The target was a TfoX/Sxy family protein from an Actinomycetes bacterium, possibly a single domain of it. Its binding site was a methionine-rich patch of strands and loops, bordered by lysine and arginine side chains.

Target sequence: MTDEPEAYRRLVEALLASDPAVSEAQMMGMPSLKLGSKMFGGLTGGHLVLRIGRGRAGELIESGRAKPFDPSGRDRPMKDWAMFPEPDDDWLALAEEAKGQTL

The starting design was a helical minibinder of 94 residues: MPSIKEVYAALNKLFDELDKVRNNKDEVLEEAEIVFAEFIKKIAKYKKLAKKLEERYDRYRDEAKKLSPKEINEVFFGLFAFAQDKIDEEEKKQ

This is the structural model for those sequences.
Amino acid sequence: MTDEPEAYRRLVEALLASDPAVSEAQMMGMPSLKLGSKMFGGLTGGHLVLRIGRGRAGELIESGRAKPFDPSGRDRPMKDWAMFPEPDDDWLALAEEAKGQTL
Amino acid sequence: MPSIKEVYAALNKLFDELDKVRNNKDEVLEEAEIVFAEFIKKIAKYKKLAKKLEERYDRYRDEAKKLSPKEINEVFFGLFAFAQDKIDEEEKKQ
Repeated sequence: MTDEPEAYRRLVEALLASDPAVSEAQMMGMPSLKLGSKMFGGLTGGHLVLRIGRGRAGELIESGRAKPFDPSGRDRPMKDWAMFPEPDDDWLALAEEAKGQTL
Repeated sequence: MPSIKEVYAALNKLFDELDKVRNNKDEVLEEAEIVFAEFIKKIAKYKKLAKKLEERYDRYRDEAKKLSPKEINEVFFGLFAFAQDKIDEEEKKQ
């Protein structure tokens, strides 16, 4: 079992309970969240990553609430994604936004 | 020419193969070369998509050579996310 933040486990349980199209999976051994066949979130390097749309991702990054998701480093962050390095009570609400955007 | 749904299926199959060797850095890098080349050939008729994915793969592969095994898995998670985004963009053009 990976060492997951409790905030991640709580958001996963809430999403699974509320939406039968959500499933928990793994991508390269890391927890991921899918809506149908599409991955919209996961836990990479202990940090939550969400496909939340470029407008919302930009807002969150500009305000300091999120960081760019750029797994290769200094290259080019993925515009529709945001990374949340610290567990937070609002992770569920953010994950709901990402899920809604993935529709 | 494969449909976009078949492209998604091929991408997932590609990463299922990588997952089998995810705990060994050299094996992940070696397997990735094989399965990604096959994937690019399969989608070759989607010229812009294939070019974007090949360029991003090359960059991620070069960075991954410098990383720990755990970090390599994180890079390939990111590659999956990138590929999914680009296939979605291609679908919207259809």

Helix 4 of the binder lay across the target's M27, M30, M39 and M78, with its acidic end near K38, R51 and R54. Helix 1 met the target around M28 and K38, and helix 3 faced its loop from P71 to R76. All structures and binding effects described here were computed, not measured. Mutations always refer to the binder, and each variant was built on the running best and compared with it.

F77Y+D88Q underperformed the starting design in silico. On helix 4, F77 had nestled among the target's M27, M30, M39, V49 and F69, while D88 formed salt bridges with its K38 and R51. Neither replacement kept a steady contact, and the binder adopted a different pose. A hydroxyl in a greasy pocket and the loss of a paired charge were both plausible causes.

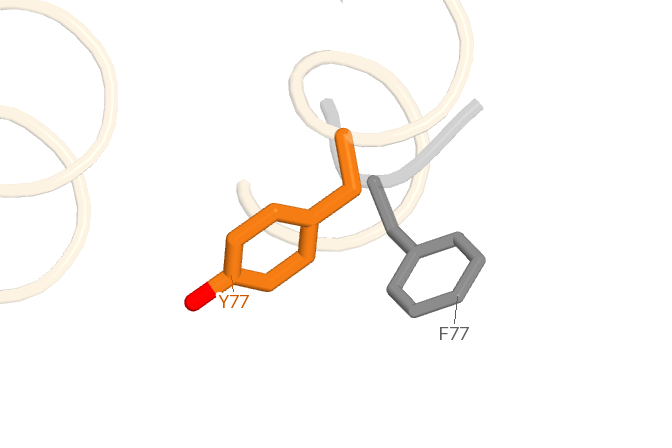
F77Y with the old binder laid onto the new pose, the old side chain gray and the new one orange; target residues, blue in these close-ups, are too distant to appear here. Dashes in these pictures mark polar contacts in a single prediction; the text counts only contacts that most of the models share.

R59K+A81W was strongly disfavored by the calculation. The lysine on helix 3 left a positive charge beside the target's R76. On helix 4, A81 had fitted against the target's M78 and W81, and tryptophan reached further, to M39, G41, V49 and F69. Meanwhile the binder's F77 lost the target's V49, and its F82 lost M78, suggesting that the big ring crowded its neighbors.

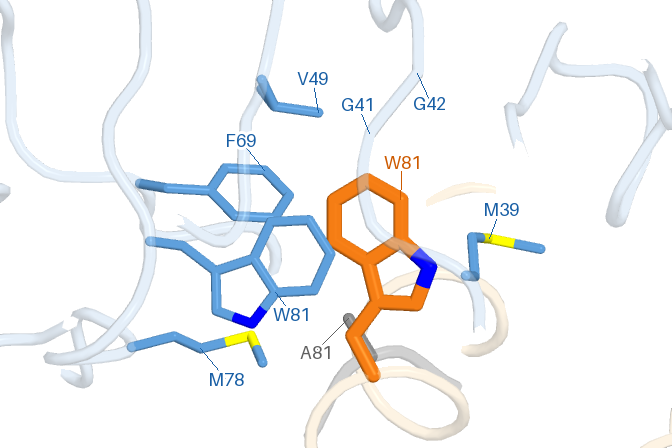
A81W with target residues including M39, V49, F69, M78 and W81.

R59F+E71K was predicted to improve binding and became the running best. R59 had sat near the target's R76, like charge against like, whereas phenylalanine packed against both R74 and R76. Removing repulsion and offering the arginines an aromatic face could explain the gain. Position 71 on helix 4 had no steady contact before or after, though its contribution was not tested separately.

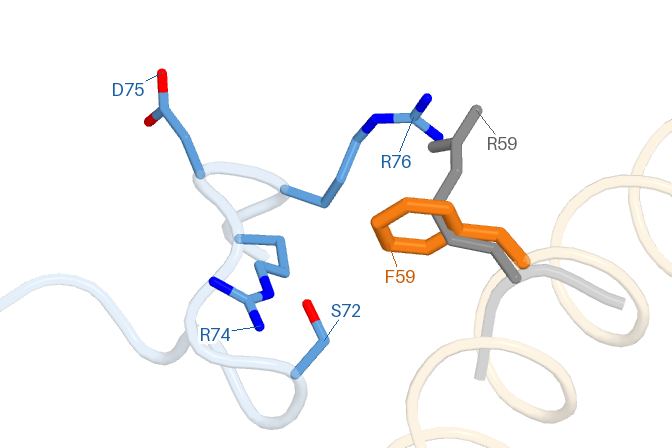
R59F beside the target's S72, R74, D75 and R76.

L18M+R56D was computed to be highly unfavorable. Methionine on helix 1 touched the target's M28 just as leucine had, and aspartate on helix 3 turned a repulsion with the target's R76 into a salt bridge. The binder's N12 and D19 also gained hydrogen bonds. These contacts did not explain the loss.

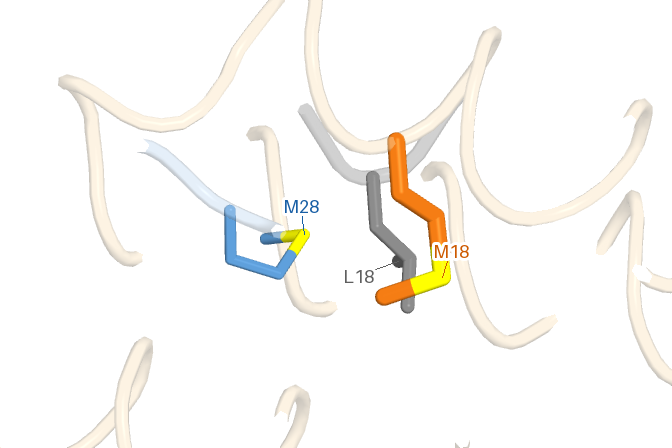
L18M next to the target's M28.

The calculation disfavored F59K+E63G. Lysine brought positive charge back beside the target's R76 and gave up the ring's contact with R74. Glycine erased the packing and salt bridge that E63 had made with that same R74, and it also tends to destabilize helices. Both mutations probably loosened the hold of helix 3 on this basic loop.

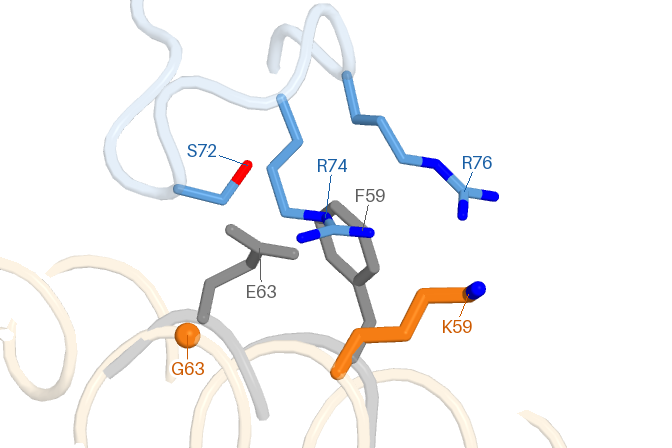
F59K and E63G with the target's S72, R74 and R76.

F77V+Q84I underperformed by a wide margin in silico. Valine reached only the target's M27 and M28, leaving the pocket lined by M30, M39, T44, V49 and F69. Further along helix 4, Q84 had packed on the target's K38 and M39 and hydrogen-bonded to the M39 backbone, while isoleucine touched only R51. An underfilled pocket and a missing hydrogen bond likely outweighed the new polar contacts on helix 1.

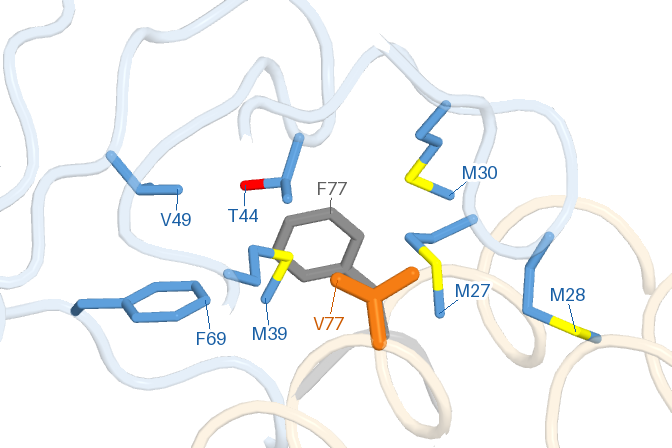
F77V with the target's M27, M28, M30, M39, T44, V49 and F69.

Y8D+Q84I was predicted to impair binding. On helix 1, aspartate replaced tyrosine's packing and hydrogen bond to the target's K38 with a salt bridge, while the binder's D88 lost its own bridge to that lysine. Isoleucine packed on the target's K38, M39 and R51 this time, but its side chain could not hydrogen-bond to the backbone. The new ion pair may merely have displaced an existing one.

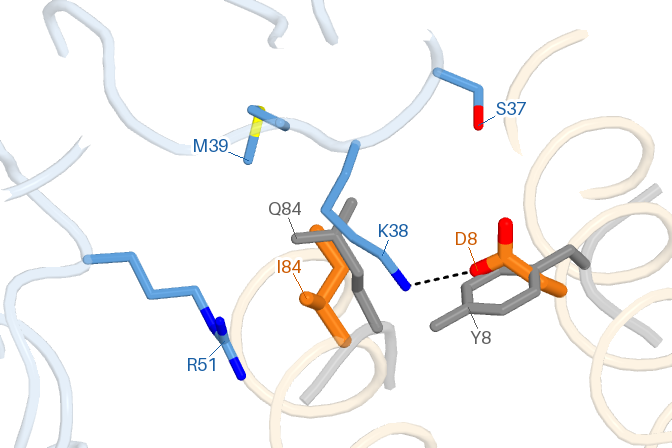
Q84I and Y8D around the target's S37, K38, M39 and R51.

L18F+E74M was computed to be unfavorable. Phenylalanine added the target's M27 to leucine's contact with M28, and methionine on helix 4 added T44 to glutamate's contact with M30. However, the binder's F15 left the target's M28 for A25 and K34. The bulkier residue at 18 may have pushed helix 1 out of its seat.

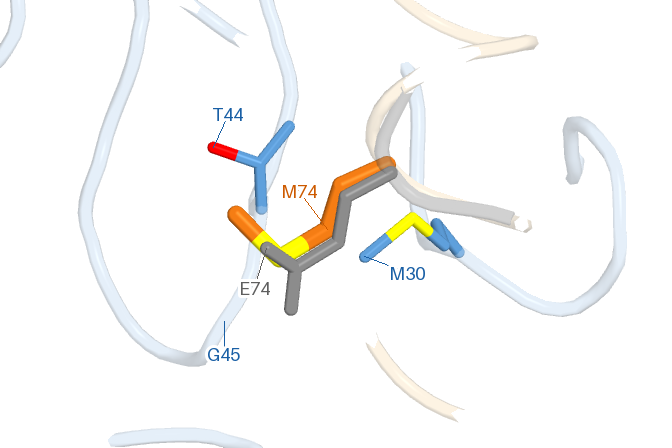
E74M near the target's M30, T44 and G45.

F59V+F80L was predicted to impair binding severely. Valine kept contact with the target's R76 but no longer reached R74. On helix 4, leucine met the target's M27 and M39 as phenylalanine had, and the binder's F15 lost M28. Arginine and methionine both pack well against aromatic rings, so either smaller side chain could have been costly.

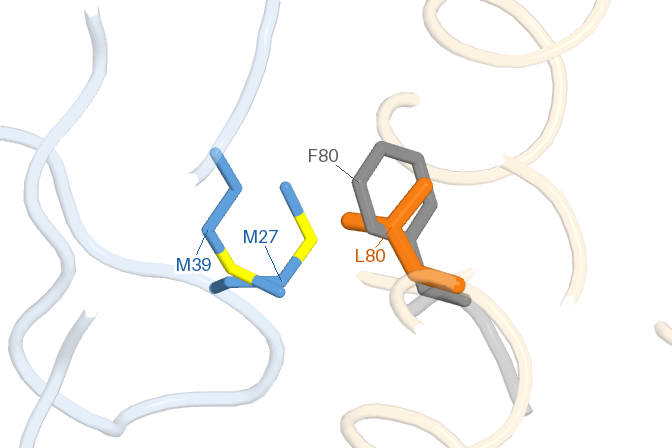
F80L against the target's M27 and M39.

Y8L+F82I underperformed the running best in silico. Leucine packed on the target's S37 and K38 but lacked tyrosine's hydrogen bond to K38. Isoleucine on helix 4 retained phenylalanine's contact with the target's M78. The lost bond or the flat surface of either ring may have mattered, but the pair could not be disentangled.

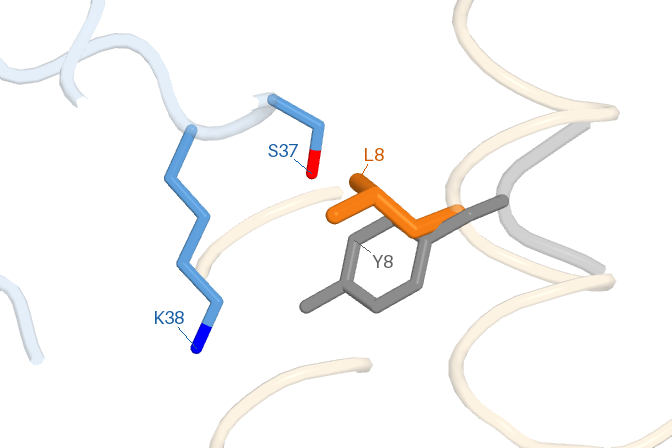
Y8L beside the target's S37 and K38.

V75I+F80Y was favored by the calculation and became the running best, joining R59F+E71K. On helix 4, V75 had only grazed the target's P71 and S72, and the longer isoleucine packed against both. Tyrosine preserved the aromatic contact with the target's M27 and M39, and the binder's F59 gained S72. A snugger fit against the loop was a plausible explanation.

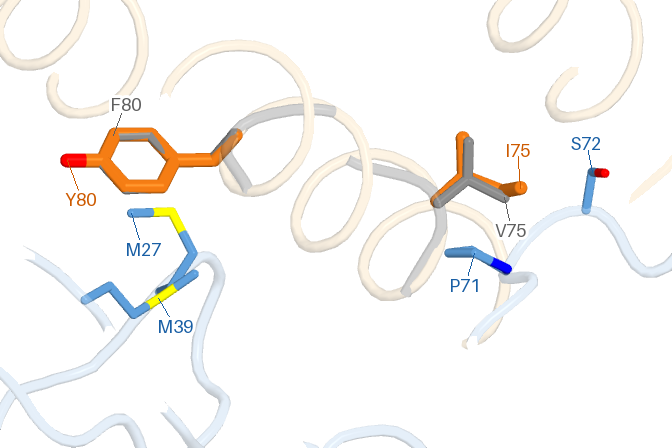
F80Y and V75I with the target's M27, M39, P71 and S72.

D19E+E74Q left predicted binding about the same. D19 on helix 1 had hardly reached the target's M28 and G29, while the longer glutamate hydrogen-bonded to the backbone of both and packed on M28. Glutamine at 74 kept the contact with the target's M30. Hydrogen bonds at an exposed edge compete with water, which may be why they brought no gain. The running best stayed in place.

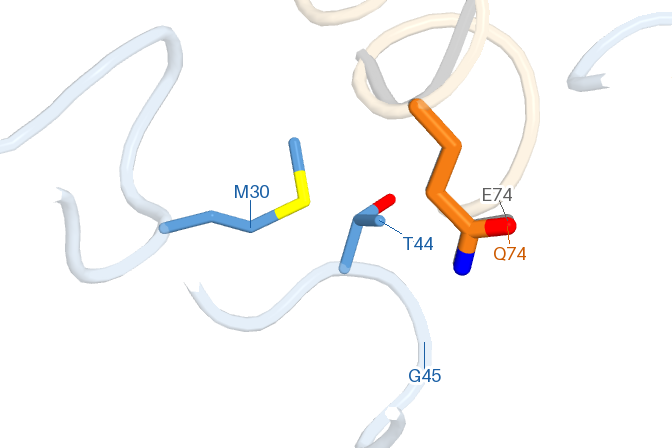
E74Q near the target's M30, T44 and G45.

Y80F+F82Y was computed to be roughly neutral and was not carried forward. Position 80 still packed on the target's M27 and M39, and position 82 on its M78. Both sites seemed to accept a ring with or without a hydroxyl.

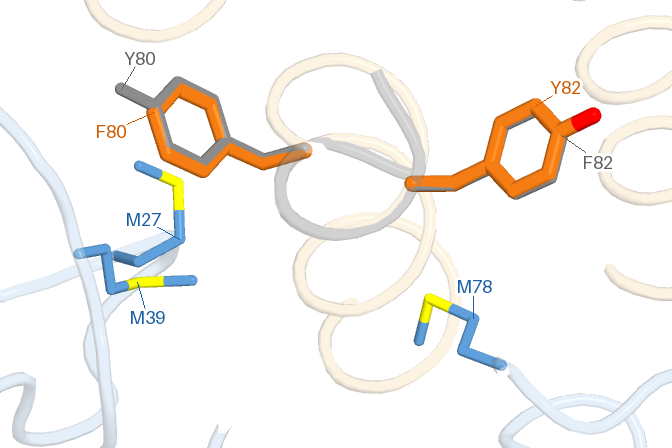
Y80F and F82Y with the target's M27, M39 and M78.

N12Q+D19E performed on a par with the running best in silico and was not kept. N12 on helix 1 had lacked a steady partner, and glutamine reached far enough to hydrogen-bond to the target's K34. E19 again bonded to the backbone of the target's M28 and G29. Extra polar contacts along this rim appeared to be worth little.

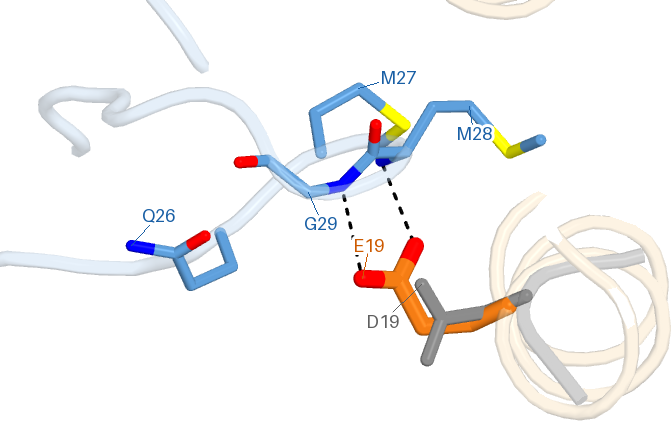
D19E beside the target's Q26, M27, M28 and G29.

The calculation heavily disfavored I75V+F77R. Valine lost isoleucine's packing on the target's P71 and S72, arginine kept none of phenylalanine's pocket contacts, and the binder moved to another pose. Burying a charge among methionines is expensive, so F77R was the likelier culprit, although it was not tested alone.

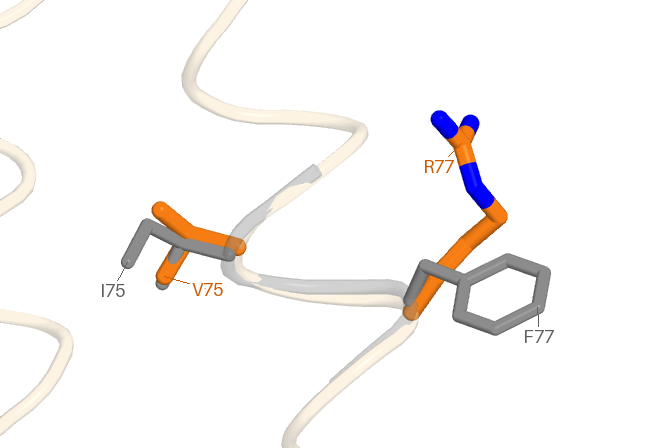
F77R and I75V with the old binder laid onto the new pose, where no target residue is near enough to be drawn.

E74Q+Y80F made little difference to predicted binding, so the running best stood. Glutamine touched the target's M30 as glutamate had, and phenylalanine covered its M27 and M39 as tyrosine had. With the hydroxyl at 80 again appearing dispensable, V75I looked the more probable source of the earlier gain from V75I+F80Y.

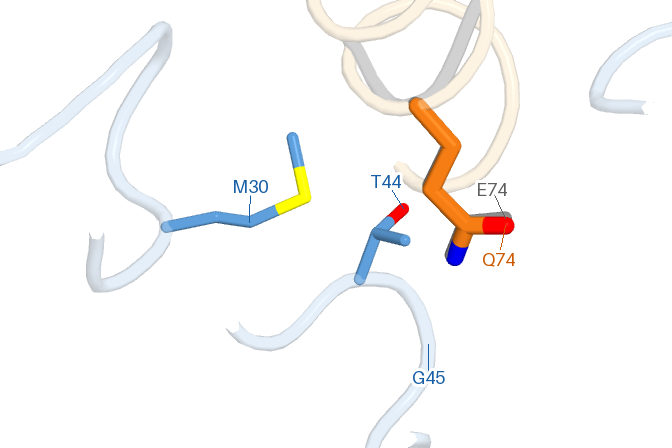
E74Q with the target's M30, T44 and G45.

Y8W+F15N was computed to be unfavorable. Y8 had packed on the target's K38, and F15 on its M27 and M28, but both replacements only brushed those partners. Tryptophan may have fitted poorly despite its size, and asparagine was probably too small and polar to cover the methionines.

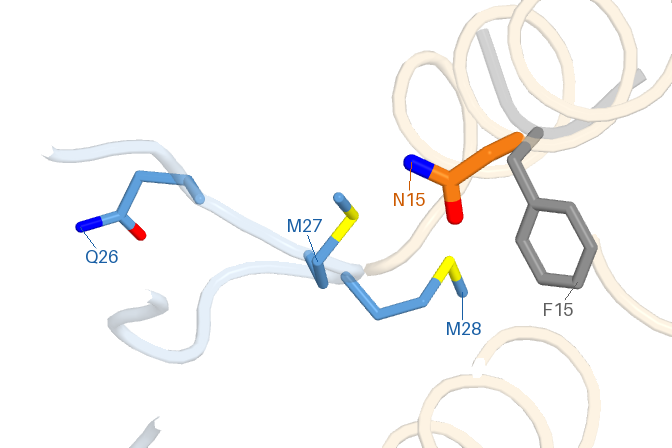
F15N near the target's Q26, M27 and M28.

The best design overall carried R59F+E71K+V75I+F80Y. It outperformed the starting design in silico, and its interface was predicted with confidence.

Final sequence: MPSIKEVYAALNKLFDELDKVRNNKDEVLEEAEIVFAEFIKKIAKYKKLAKKLEERYDFYRDEAKKLSPKKINEIFFGLYAFAQDKIDEEEKKQ

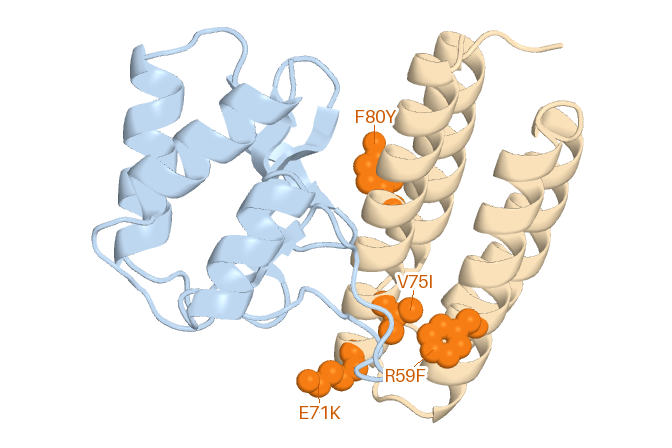
The final complex, with the target pale blue, the binder pale orange and the side chains that differ from the start as orange spheres.

Since mutations came in pairs, the preferences at single positions remain inferences. The predictions favored a binder centered on helix 4, with F77 filling the target's pocket of M27, M30, M39, T44, V49 and F69. Around it they favored a small residue at 81, phenylalanine or tyrosine at 80 and 82, and isoleucine at 75 against the target's P71 and S72. Toward the end of that helix, the best design kept Q84 bonded to the backbone of the target's M39, with D85, D88 and E89 paired with the target's K38, R51 and R54.

On the flanks, the predictions favored F59 and E63 against the target's arginine loop, Y8 against its K38, and F15 and L18 over its M27 and M28 edge. They argued against smaller, polar or charged replacements for F77, bulk at 81, positive charge at 59, and trading the interface rings for smaller side chains. Added hydrogen bonds and salt bridges at the rim brought no predicted gain, so the calculations favored a close fit to the methionine patch and the neighboring loop over simply making more contacts.